The binder covers a face of its target built mostly from loops and strands, with greasy patches set among charged and polar residues. The target is bacterial uL5, a protein of the large ribosomal subunit; the binder is a 91-residue minibinder. Every structure and every verdict on binding here is a computed prediction, and no experiment stands behind any of them.

Target sequence: MARLKEFFKNTVSPELQKKLNLSNVMQIPEIKKVVLNIGVGNASTDKKIVQTALDHLSRIAGQKAVVTKARKSIAGFKIRDGWPLGVKVTLRKNCMYEFLDRVINITLPRVRDFRGVDVNGFDRRGNFNFSFKELVFPELDLDELDPNVSGMNVTIVTSARTDLHAYELLKAFSFPFRGVLKQQSTGESA
Starting binder sequence: GGEPFSEEELAIILQYLFQQMRNKKSYKEYLKELTTPEEQKQFKKNMKAVFQIENLDGKLTQQAQQMGASDDEIKDFKEYMKKLKEEIEKQ

Predicted structure:
Amino acid sequence: MARLKEFFKNTVSPELQKKLNLSNVMQIPEIKKVVLNIGVGNASTDKKIVQTALDHLSRIAGQKAVVTKARKSIAGFKIRDGWPLGVKVTLRKNCMYEFLDRVINITLPRVRDFRGVDVNGFDRRGNFNFSFKELVFPELDLDELDPNVSGMNVTIVTSARTDLHAYELLKAFSFPFRGVLKQQSTGESA
Amino acid sequence: GGEPFSEEELAIILQYLFQQMRNKKSYKEYLKELTTPEEQKQFKKNMKAVFQIENLDGKLTQQAQQMGASDDEIKDFKEYMKKLKEEIEKQ
């Protein structure tokens, strides 16, 4: 069993129930999946770049990634039906927690000039988005990095229904946020 | 729900637009590359859909940062998009 999965069951889940005043254990937010995506952009027609992105993402994730393809032509943006757009992998269960453990404790602290992850990544539906500018992961050697394969988007999908509950969930896993989650205006200024 | 583009599609669209900002591509130049009136009509529709995206300003910033843009280039990208919007609404 992954360390963070056990940590959630034994420590985070009870703490969240108390902190968020949840009367039912089914209400306790949990991390459902983590989706990783590397876009290939204008390099989509170069099979070497797509294969490089696929290899890098599969090694970072610890499981096989898949190529994402356009499902329609989008006029004016040089996207044709069936063209590769990027590579994606969805992590669940133990693989998800193992990845999060590496990101929180190894990868994020090693980011150049790291001052925390911005809290603006919440989408009001209980999900959190952030990105890496460079693929500087322990799974990759520095000489393998390709300037055409840079950046990775990370989406953490949770069962939380609010940004607050998702924020407290991730904070309980020691996710290194920068700043404080802002409250939305309730219309007092309008 | 009801978004006109997937997350992956939008990322590619914004990446392409940022590259064209660096090339200083005008709206007229986009239209010249499209061979039929139907393609031009669809491009205009697609751009209008882009302009309606929730938190577009933040998404422009995020995309430019992922492409290594300086703060000045991020400002240029936002101005470029504003200029395109004005051209499309005018014509």

At the start, helix 1 of the binder supplies most of the contacts. Its I12, I13, Y16 and L17 lie over target residues I74, F77, I79 and L85, while E8 pairs with the target's K88. Helix 3 adds F43, N46 and M47 around target A75 to F77, and helix 4 places Q66 near target S131 and N153. In each round, mutations are made to the incumbent, the best design so far. Try to guess each result before reading it.

### Round 1: Q42L + N46F

Tell me whether Q42L + N46F, both in helix 3, leaves the binder binding the target better or worse than the incumbent.

Result: Worse, by prediction, so the incumbent stays. In the incumbent, N46 hydrogen-bonds through its side chain to the backbone of target A75, and Q42 only grazes that same residue. The model does not settle on a clear placement for the variant, so there are no new contacts to compare. One likely factor is that phenylalanine's nonpolar side chain cannot replace the hydrogen bond asparagine makes.

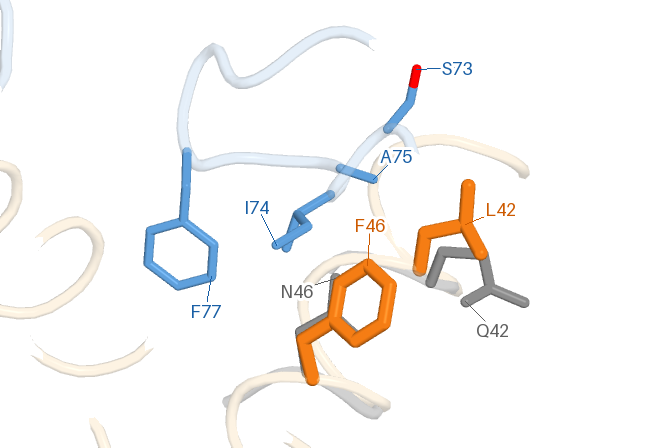
Close-up of Q42L and N46F near target S73, I74, A75 and F77, with the variant laid onto the earlier design's pose; old side chains are gray, new ones orange and target residues blue. Here and below, any dashes link polar atoms that lie close in one sampled model; the text follows the consensus of the predictions, so the two can differ.

### Round 2: E7V + I13L + Q66S

What would you expect if E7V and I13L in helix 1, plus Q66S in helix 4, were applied to the binder and then tested against the target?

Result: Expect weaker binding, likely; the incumbent is kept. Before the change, I13 sits against target I74 and F77, Q66 touches S131 and hydrogen-bonds to N153, and E7 is at the edge, near T155. The variant's position is too uncertain to read. Leucine is as nonpolar as isoleucine, so polarity does not account for a loss at 13, and the contacts leave the result unexplained.

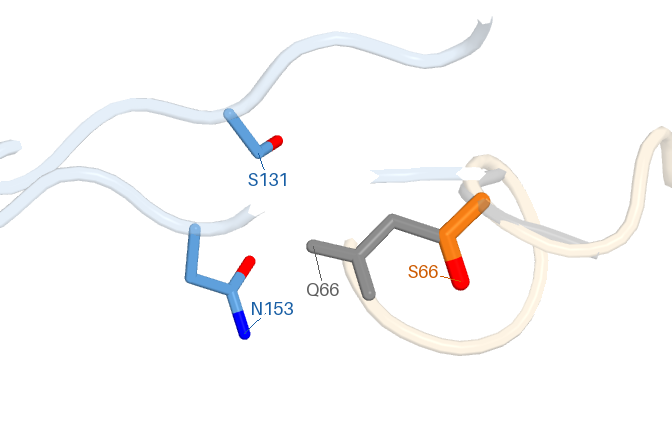
Close-up of Q66S near target S131 and N153, with the variant laid onto the earlier design's pose.

### Round 3: E9K + I13K + Q66T

I'd be very thankful if you could tell me whether the E9K + I13K + Q66T variant loses or gains affinity relative to the incumbent. The first two mutations are in helix 1, the third in helix 4.

Result: It is predicted to lose affinity, and the incumbent holds. E9 lies against target I74 and L85, I13 against I74 and F77, and Q66 reaches S131 and N153. Again the model gives no dependable placement for the new side chains. I13K probably hurts, since it points a charge at a nonpolar patch, but three mutations arrive together and none can be blamed alone.

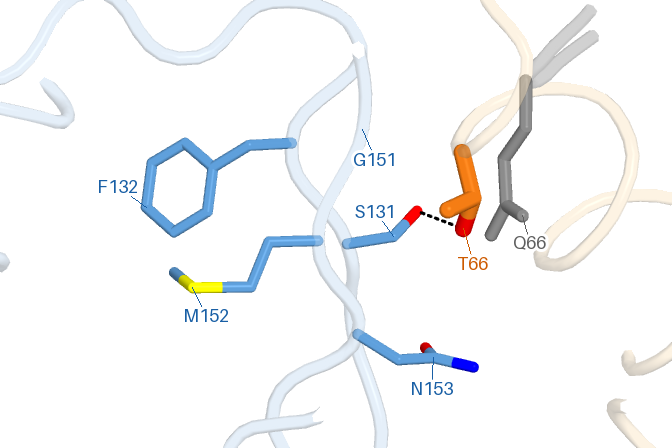
Close-up of Q66T near target S131, F132, G151, M152 and N153.

### Round 4: E7A + E8R + E39F + N46D

Tell me whether E7A + E8R in helix 1, together with E39F + N46D in helix 3, leaves the binder binding the target better or worse than the incumbent.

Result: Worse, the model predicts, and nothing is carried forward. E8 forms a salt bridge with target K88 and also touches L85; N46 holds the backbone of A75; E7 and E39 are peripheral. The variant has no trustworthy pose. The plainest suspect is E8R, which would swap an attraction to K88 for a repulsion between two positive charges.

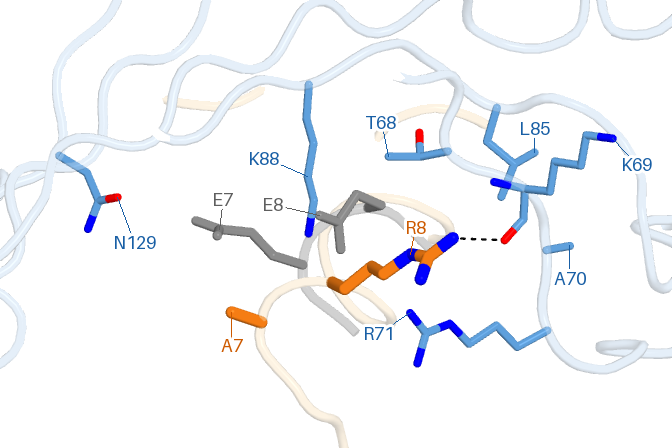
Close-up of E7A and E8R near target T68, K69, A70, R71, L85, K88 and N129.

### Round 5: I13R + Y16Q + Q62E

What would you expect if I13R + Y16Q in helix 1 and Q62E in helix 4 were applied to the binder and then tested against the target?

Result: Expect weaker binding, probably, with the incumbent unchanged. I13 covers target I74 and F77, Y16 covers F77 and K78, and Q62 lies loosely by S131. How the variant would sit is unclear. Arginine at 13 and glutamine at 16 both bring more polar side chains to the greasy surface of F77, which may be the reason.

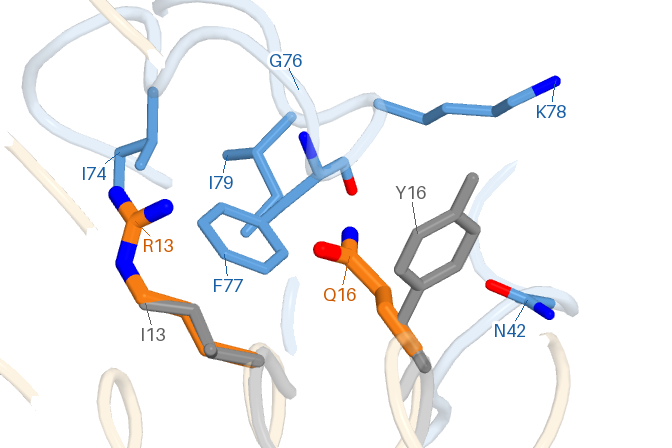
Close-up of I13R and Y16Q near target N42, I74, G76, F77, K78 and I79, with the variant laid onto the earlier design's pose.

### Round 6: S6T + Y16L + N46Q + Q66A

I'd be very thankful if you could tell me whether the S6T + Y16L + N46Q + Q66A variant loses or gains affinity relative to the incumbent. These mutations fall in the first loop and in helices 1, 3 and 4.

Result: It gains affinity, and by a large margin, in the prediction; this variant becomes the incumbent. T6 now touches target R71, where S6 had no steady partner. L16 keeps F77 but gives up K78. Q46 hydrogen-bonds to the backbone of both S73 and A75, where N46 reached only A75. A66 loses the old contacts with S131 and N153, yet its backbone pairs with that of G151. Nearby, Q62 gains hydrogen bonds to S131. Glutamine's extra length may explain the added reach at 46, though the gain belongs to the four mutations jointly.

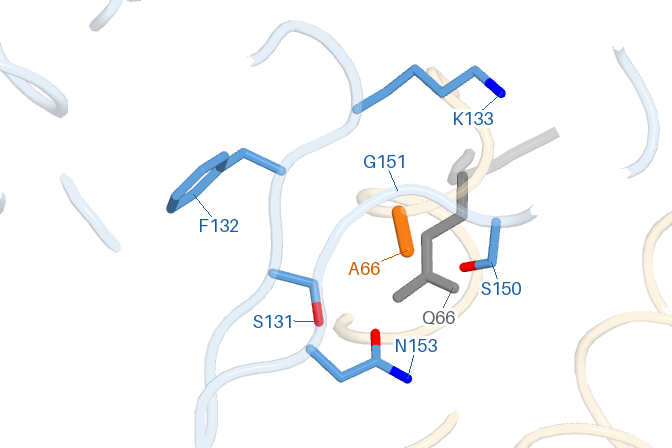
Close-up of Q66A near target S131, F132, K133, S150, G151 and N153.

### Round 7: F5M + I13R + A66M

Tell me whether F5M in the first loop, I13R in helix 1 and A66M in helix 4 leave the binder binding the target better or worse than the incumbent.

Result: Much worse, by prediction, so the incumbent remains. Before, F5 rests on target K72, I13 on I74 and F77, and A66 sits close to G151 with a backbone hydrogen bond. The variant yields no reliable contacts. Methionine is far bulkier than alanine, which may not suit the close approach to G151, but the other two mutations could matter as much.

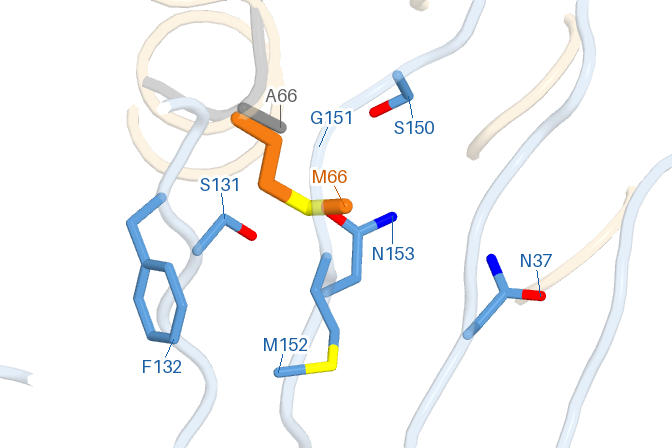
Close-up of A66M near target N37, S131, F132, S150, G151, M152 and N153, with the variant laid onto the earlier design's pose.

### Round 8: A49V + G58M

What would you expect if A49V in helix 3 and G58M in helix 4 were applied to the binder and then tested against the target?

Result: Expect stronger binding, probably; the variant becomes the incumbent. Position 49 has no steady target contact before or after. G58 merely brushes N120, whereas M58 lies against G121, D123 and N129. Some packing is lost elsewhere, by I12 on I79 and by Q46 on I74 and A75. The likely benefit is that methionine supplies a side chain where glycine has none, though A49V is not tested separately.

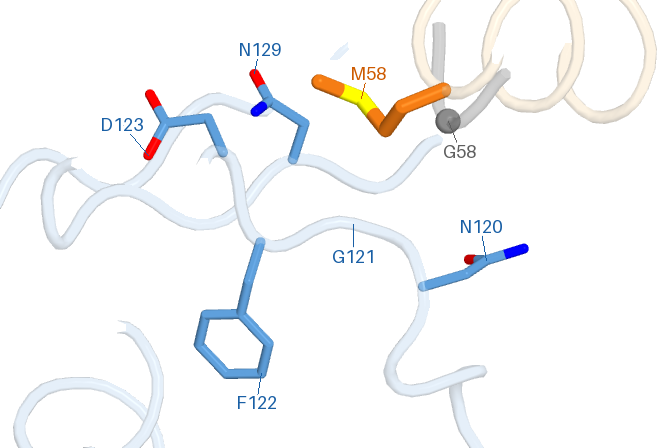
Close-up of G58M near target N120, G121, F122, D123 and N129.

### Round 9: F5M + I12V

I'd be very thankful if you could tell me whether the F5M + I12V variant, changed in the first loop and helix 1, loses or gains affinity relative to the incumbent.

Result: It is expected to lose affinity, and the incumbent stays. F5 covers target K72 and I74; M5 has no steady contact. The neighboring loop loosens too, as E3 and P4 lose backbone hydrogen bonds to K72 and T6 leaves R71. V12 still meets L85, trading G39 for G41. Losing the broad aromatic ring at 5 is a plausible cause.

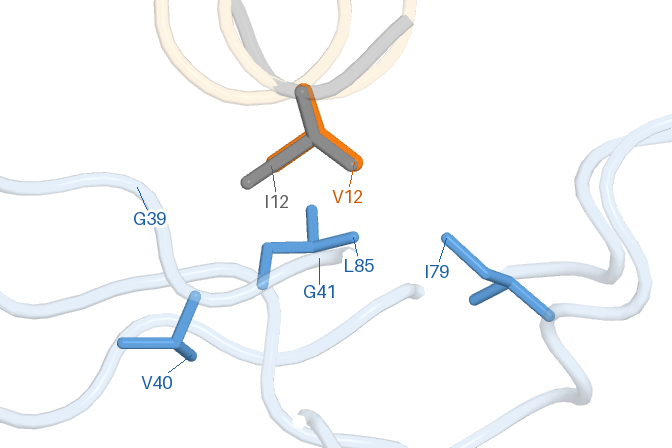
Close-up of I12V near target G39, V40, G41, I79 and L85.

### Round 10: I12V + Q42L + Q62V

Tell me whether I12V in helix 1, Q42L in helix 3 and Q62V in helix 4 leave the binder binding the target better or worse than the incumbent.

Result: Better, the model predicts, and all three mutations are carried forward. V12 keeps target L85 but drops G39. L42 stays against A75, as Q42 did. V62 gives up a side-chain hydrogen bond to the backbone of F130, yet still lies on N129 and F130 and keeps its own backbone hydrogen bond to S131. Nonpolar leucine may suit A75 better than glutamine does, but Q42L also features in the losing first round, so the credit stays shared.

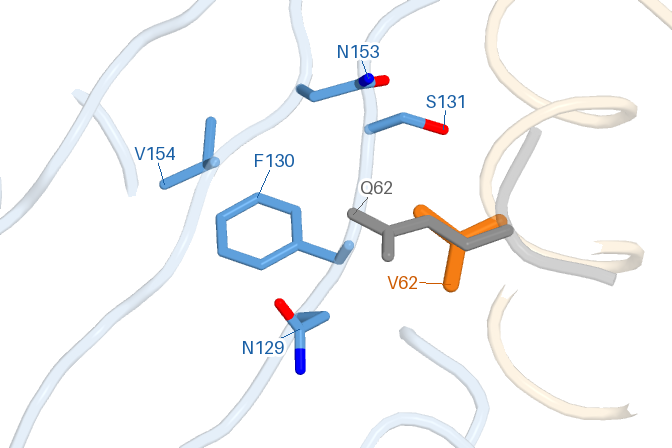
Close-up of Q62V near target N129, F130, S131, N153 and V154.

### Round 11: L34D + L42Q + V62N + A66Q

What would you expect if L34D in a loop, L42Q in helix 3 and V62N + A66Q in helix 4 were applied to the binder and then tested against the target?

Result: Expect much weaker binding, likely, and no change of incumbent. L34 skims target G76, L42 rests on A75, V62 on N129 and F130, and A66 on G151, with backbone hydrogen bonds from 62 and 66. None of this can be traced in the variant, whose pose is unsettled. All four mutations replace a nonpolar side chain with a polar or charged one, which may be the shared fault.

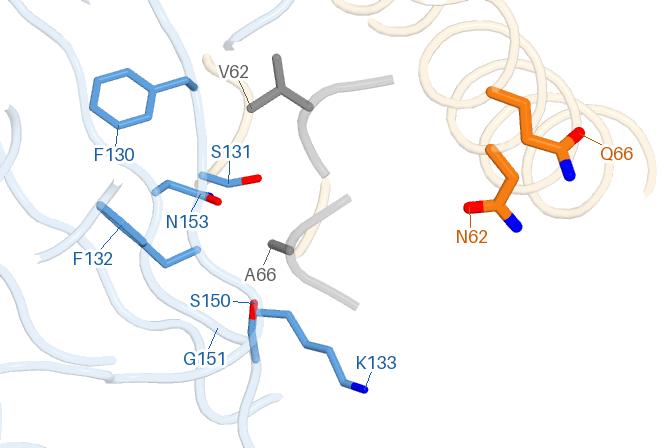
Close-up of V62N and A66Q near target F130, S131, F132, K133, S150, G151 and N153, with the variant laid onto the earlier design's pose.

### Round 12: Q15H + L16I + V62I + Q63S

I'd be very thankful if you could tell me whether the Q15H + L16I + V62I + Q63S variant, changed twice in helix 1 and twice in helix 4, loses or gains affinity relative to the incumbent.

Result: It loses a great deal of affinity, by prediction, and the incumbent holds. Q15 hydrogen-bonds to the backbone of target G41 and N148 and touches S150; H15 has no steady contact. Q63 hydrogen-bonds to S150 and N153; S63 does neither. I16 keeps F77 but leaves G41 and N42, while I62 retains every contact of V62. The missing polar contacts at 15 and 63 are the likeliest explanation.

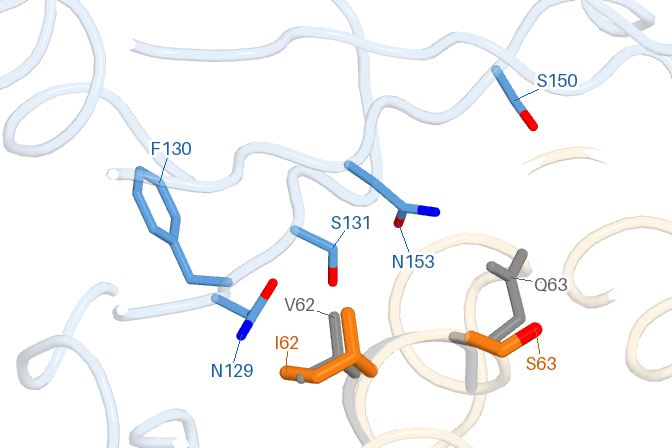
Close-up of V62I and Q63S near target N129, F130, S131, S150 and N153.

### Round 13: V12E + E54Y

Tell me whether V12E in helix 1 and E54Y in a loop leave the binder binding the target better or worse than the incumbent.

Result: Far worse, in the model's estimate, so neither is kept. E12 gains a side-chain hydrogen bond to the backbone of target G41 and still touches L85, but Q15 loses its bond to G41 and L16 its packing there. Y54 gives up E54's salt bridge with R125 for contacts with R124 and R125. A charge placed beside nonpolar L85 may cost more than the new bond returns.

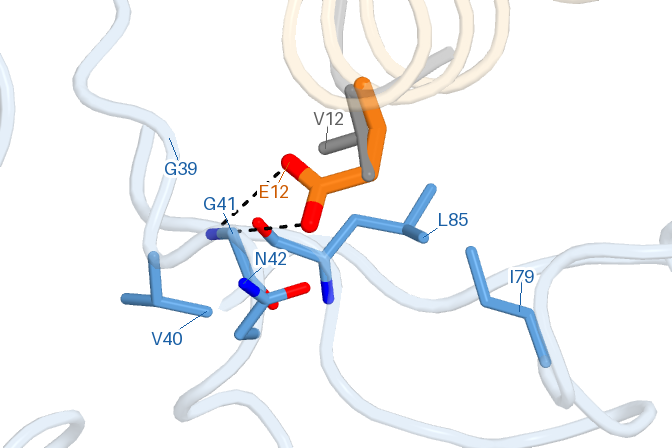
Close-up of V12E near target G39, V40, G41, N42, I79 and L85.

### Round 14: I13L + F43M + N55K

What would you expect if I13L in helix 1, F43M in helix 3 and N55K in a loop were applied to the binder and then tested against the target?

Result: Expect weaker binding, probably; the incumbent stays. L13 keeps target F77 but loses I74, and M43 keeps A75 but loses G76 and F77. K55 swaps a hydrogen bond to the backbone of D123 for one to F122, and comes close to R124. Like charges repel, so that last approach may be part of the cost.

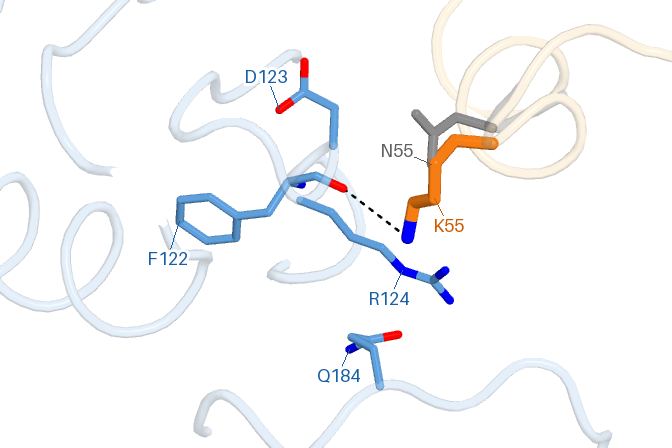
Close-up of N55K near target F122, D123, R124 and Q184.

### Round 15: F5S + Q19M + L42P

I'd be very thankful if you could tell me whether the F5S + Q19M + L42P variant, changed in the first loop and helices 1 and 3, loses or gains affinity relative to the incumbent.

Result: It is predicted to lose affinity heavily, and the incumbent is unchanged. F5 covers target K72 and I74, while S5 hardly meets R71. P42 nearly lets go of A75, though M19 settles on N42. Serine is probably too small and polar to replace phenylalanine's cover.

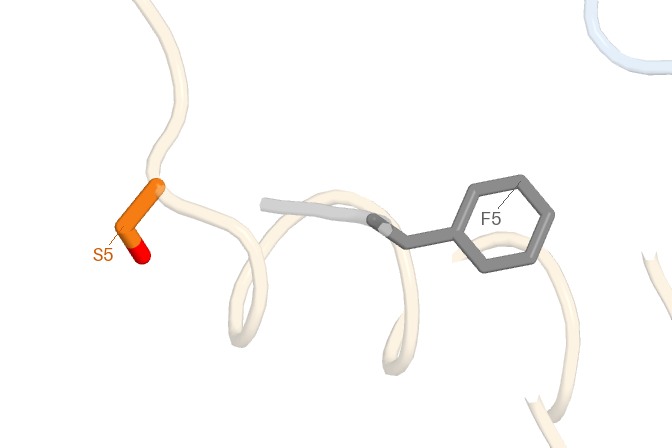
Close-up of F5S, with the earlier binder laid onto the new pose; no target residue lies close enough to be drawn.

### The final design

The best design overall is the incumbent from round 10, predicted to bind far better than the start. It carries S6T, I12V, Y16L, Q42L, N46Q, A49V, G58M, Q62V and Q66A.

Final binder sequence: GGEPFTEEELAVILQLLFQQMRNKKSYKEYLKELTTPEEQKLFKKQMKVVFQIENLDMKLTVQAQAMGASDDEIKDFKEYMKKLKEEIEKQ

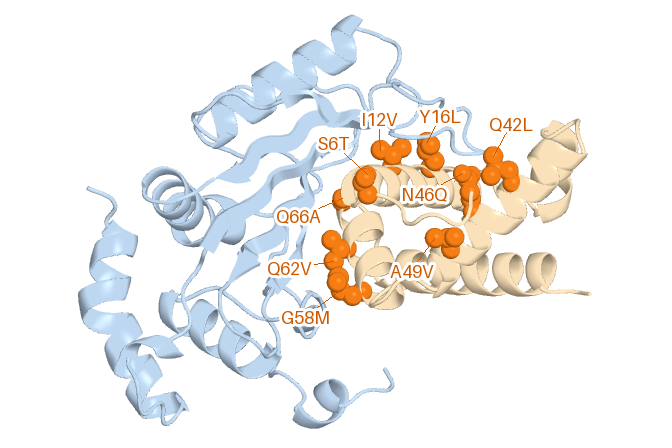
The whole final complex, with the target in pale blue, the binder in pale orange and the side chains that differ from the start as orange spheres.

### What this target wants from a binder

The predictions favor a nonpolar core over target I74, F77 and L85, carried by binder positions 5, 12, 13, 16, 17 and 43. Phenylalanine is favored at 5, where methionine and serine both sit in losing rounds. Isoleucine is favored at 13, where leucine, lysine and arginine all do. Valine at 12 and leucine at 16 belong to the best design; a charge at 12 is best avoided.

Around that core, the predictions favor polar side chains that reach the target's backbone: glutamine at 46 for S73 and A75, and glutamine at 15 for G41 and N148. Q63 serves S150 and N153. Acids suit positions 8 and 54, near K88 and R125, and a positive charge looks unwise at 8 or 55.

On helix 4, alanine at 66 fits beside G151, while methionine and glutamine there fall in heavily losing rounds. Valine at 62 and methionine at 58 also appear favorable. Most of these mutations were tested in company, so each preference is a lead to test singly, not a settled rule.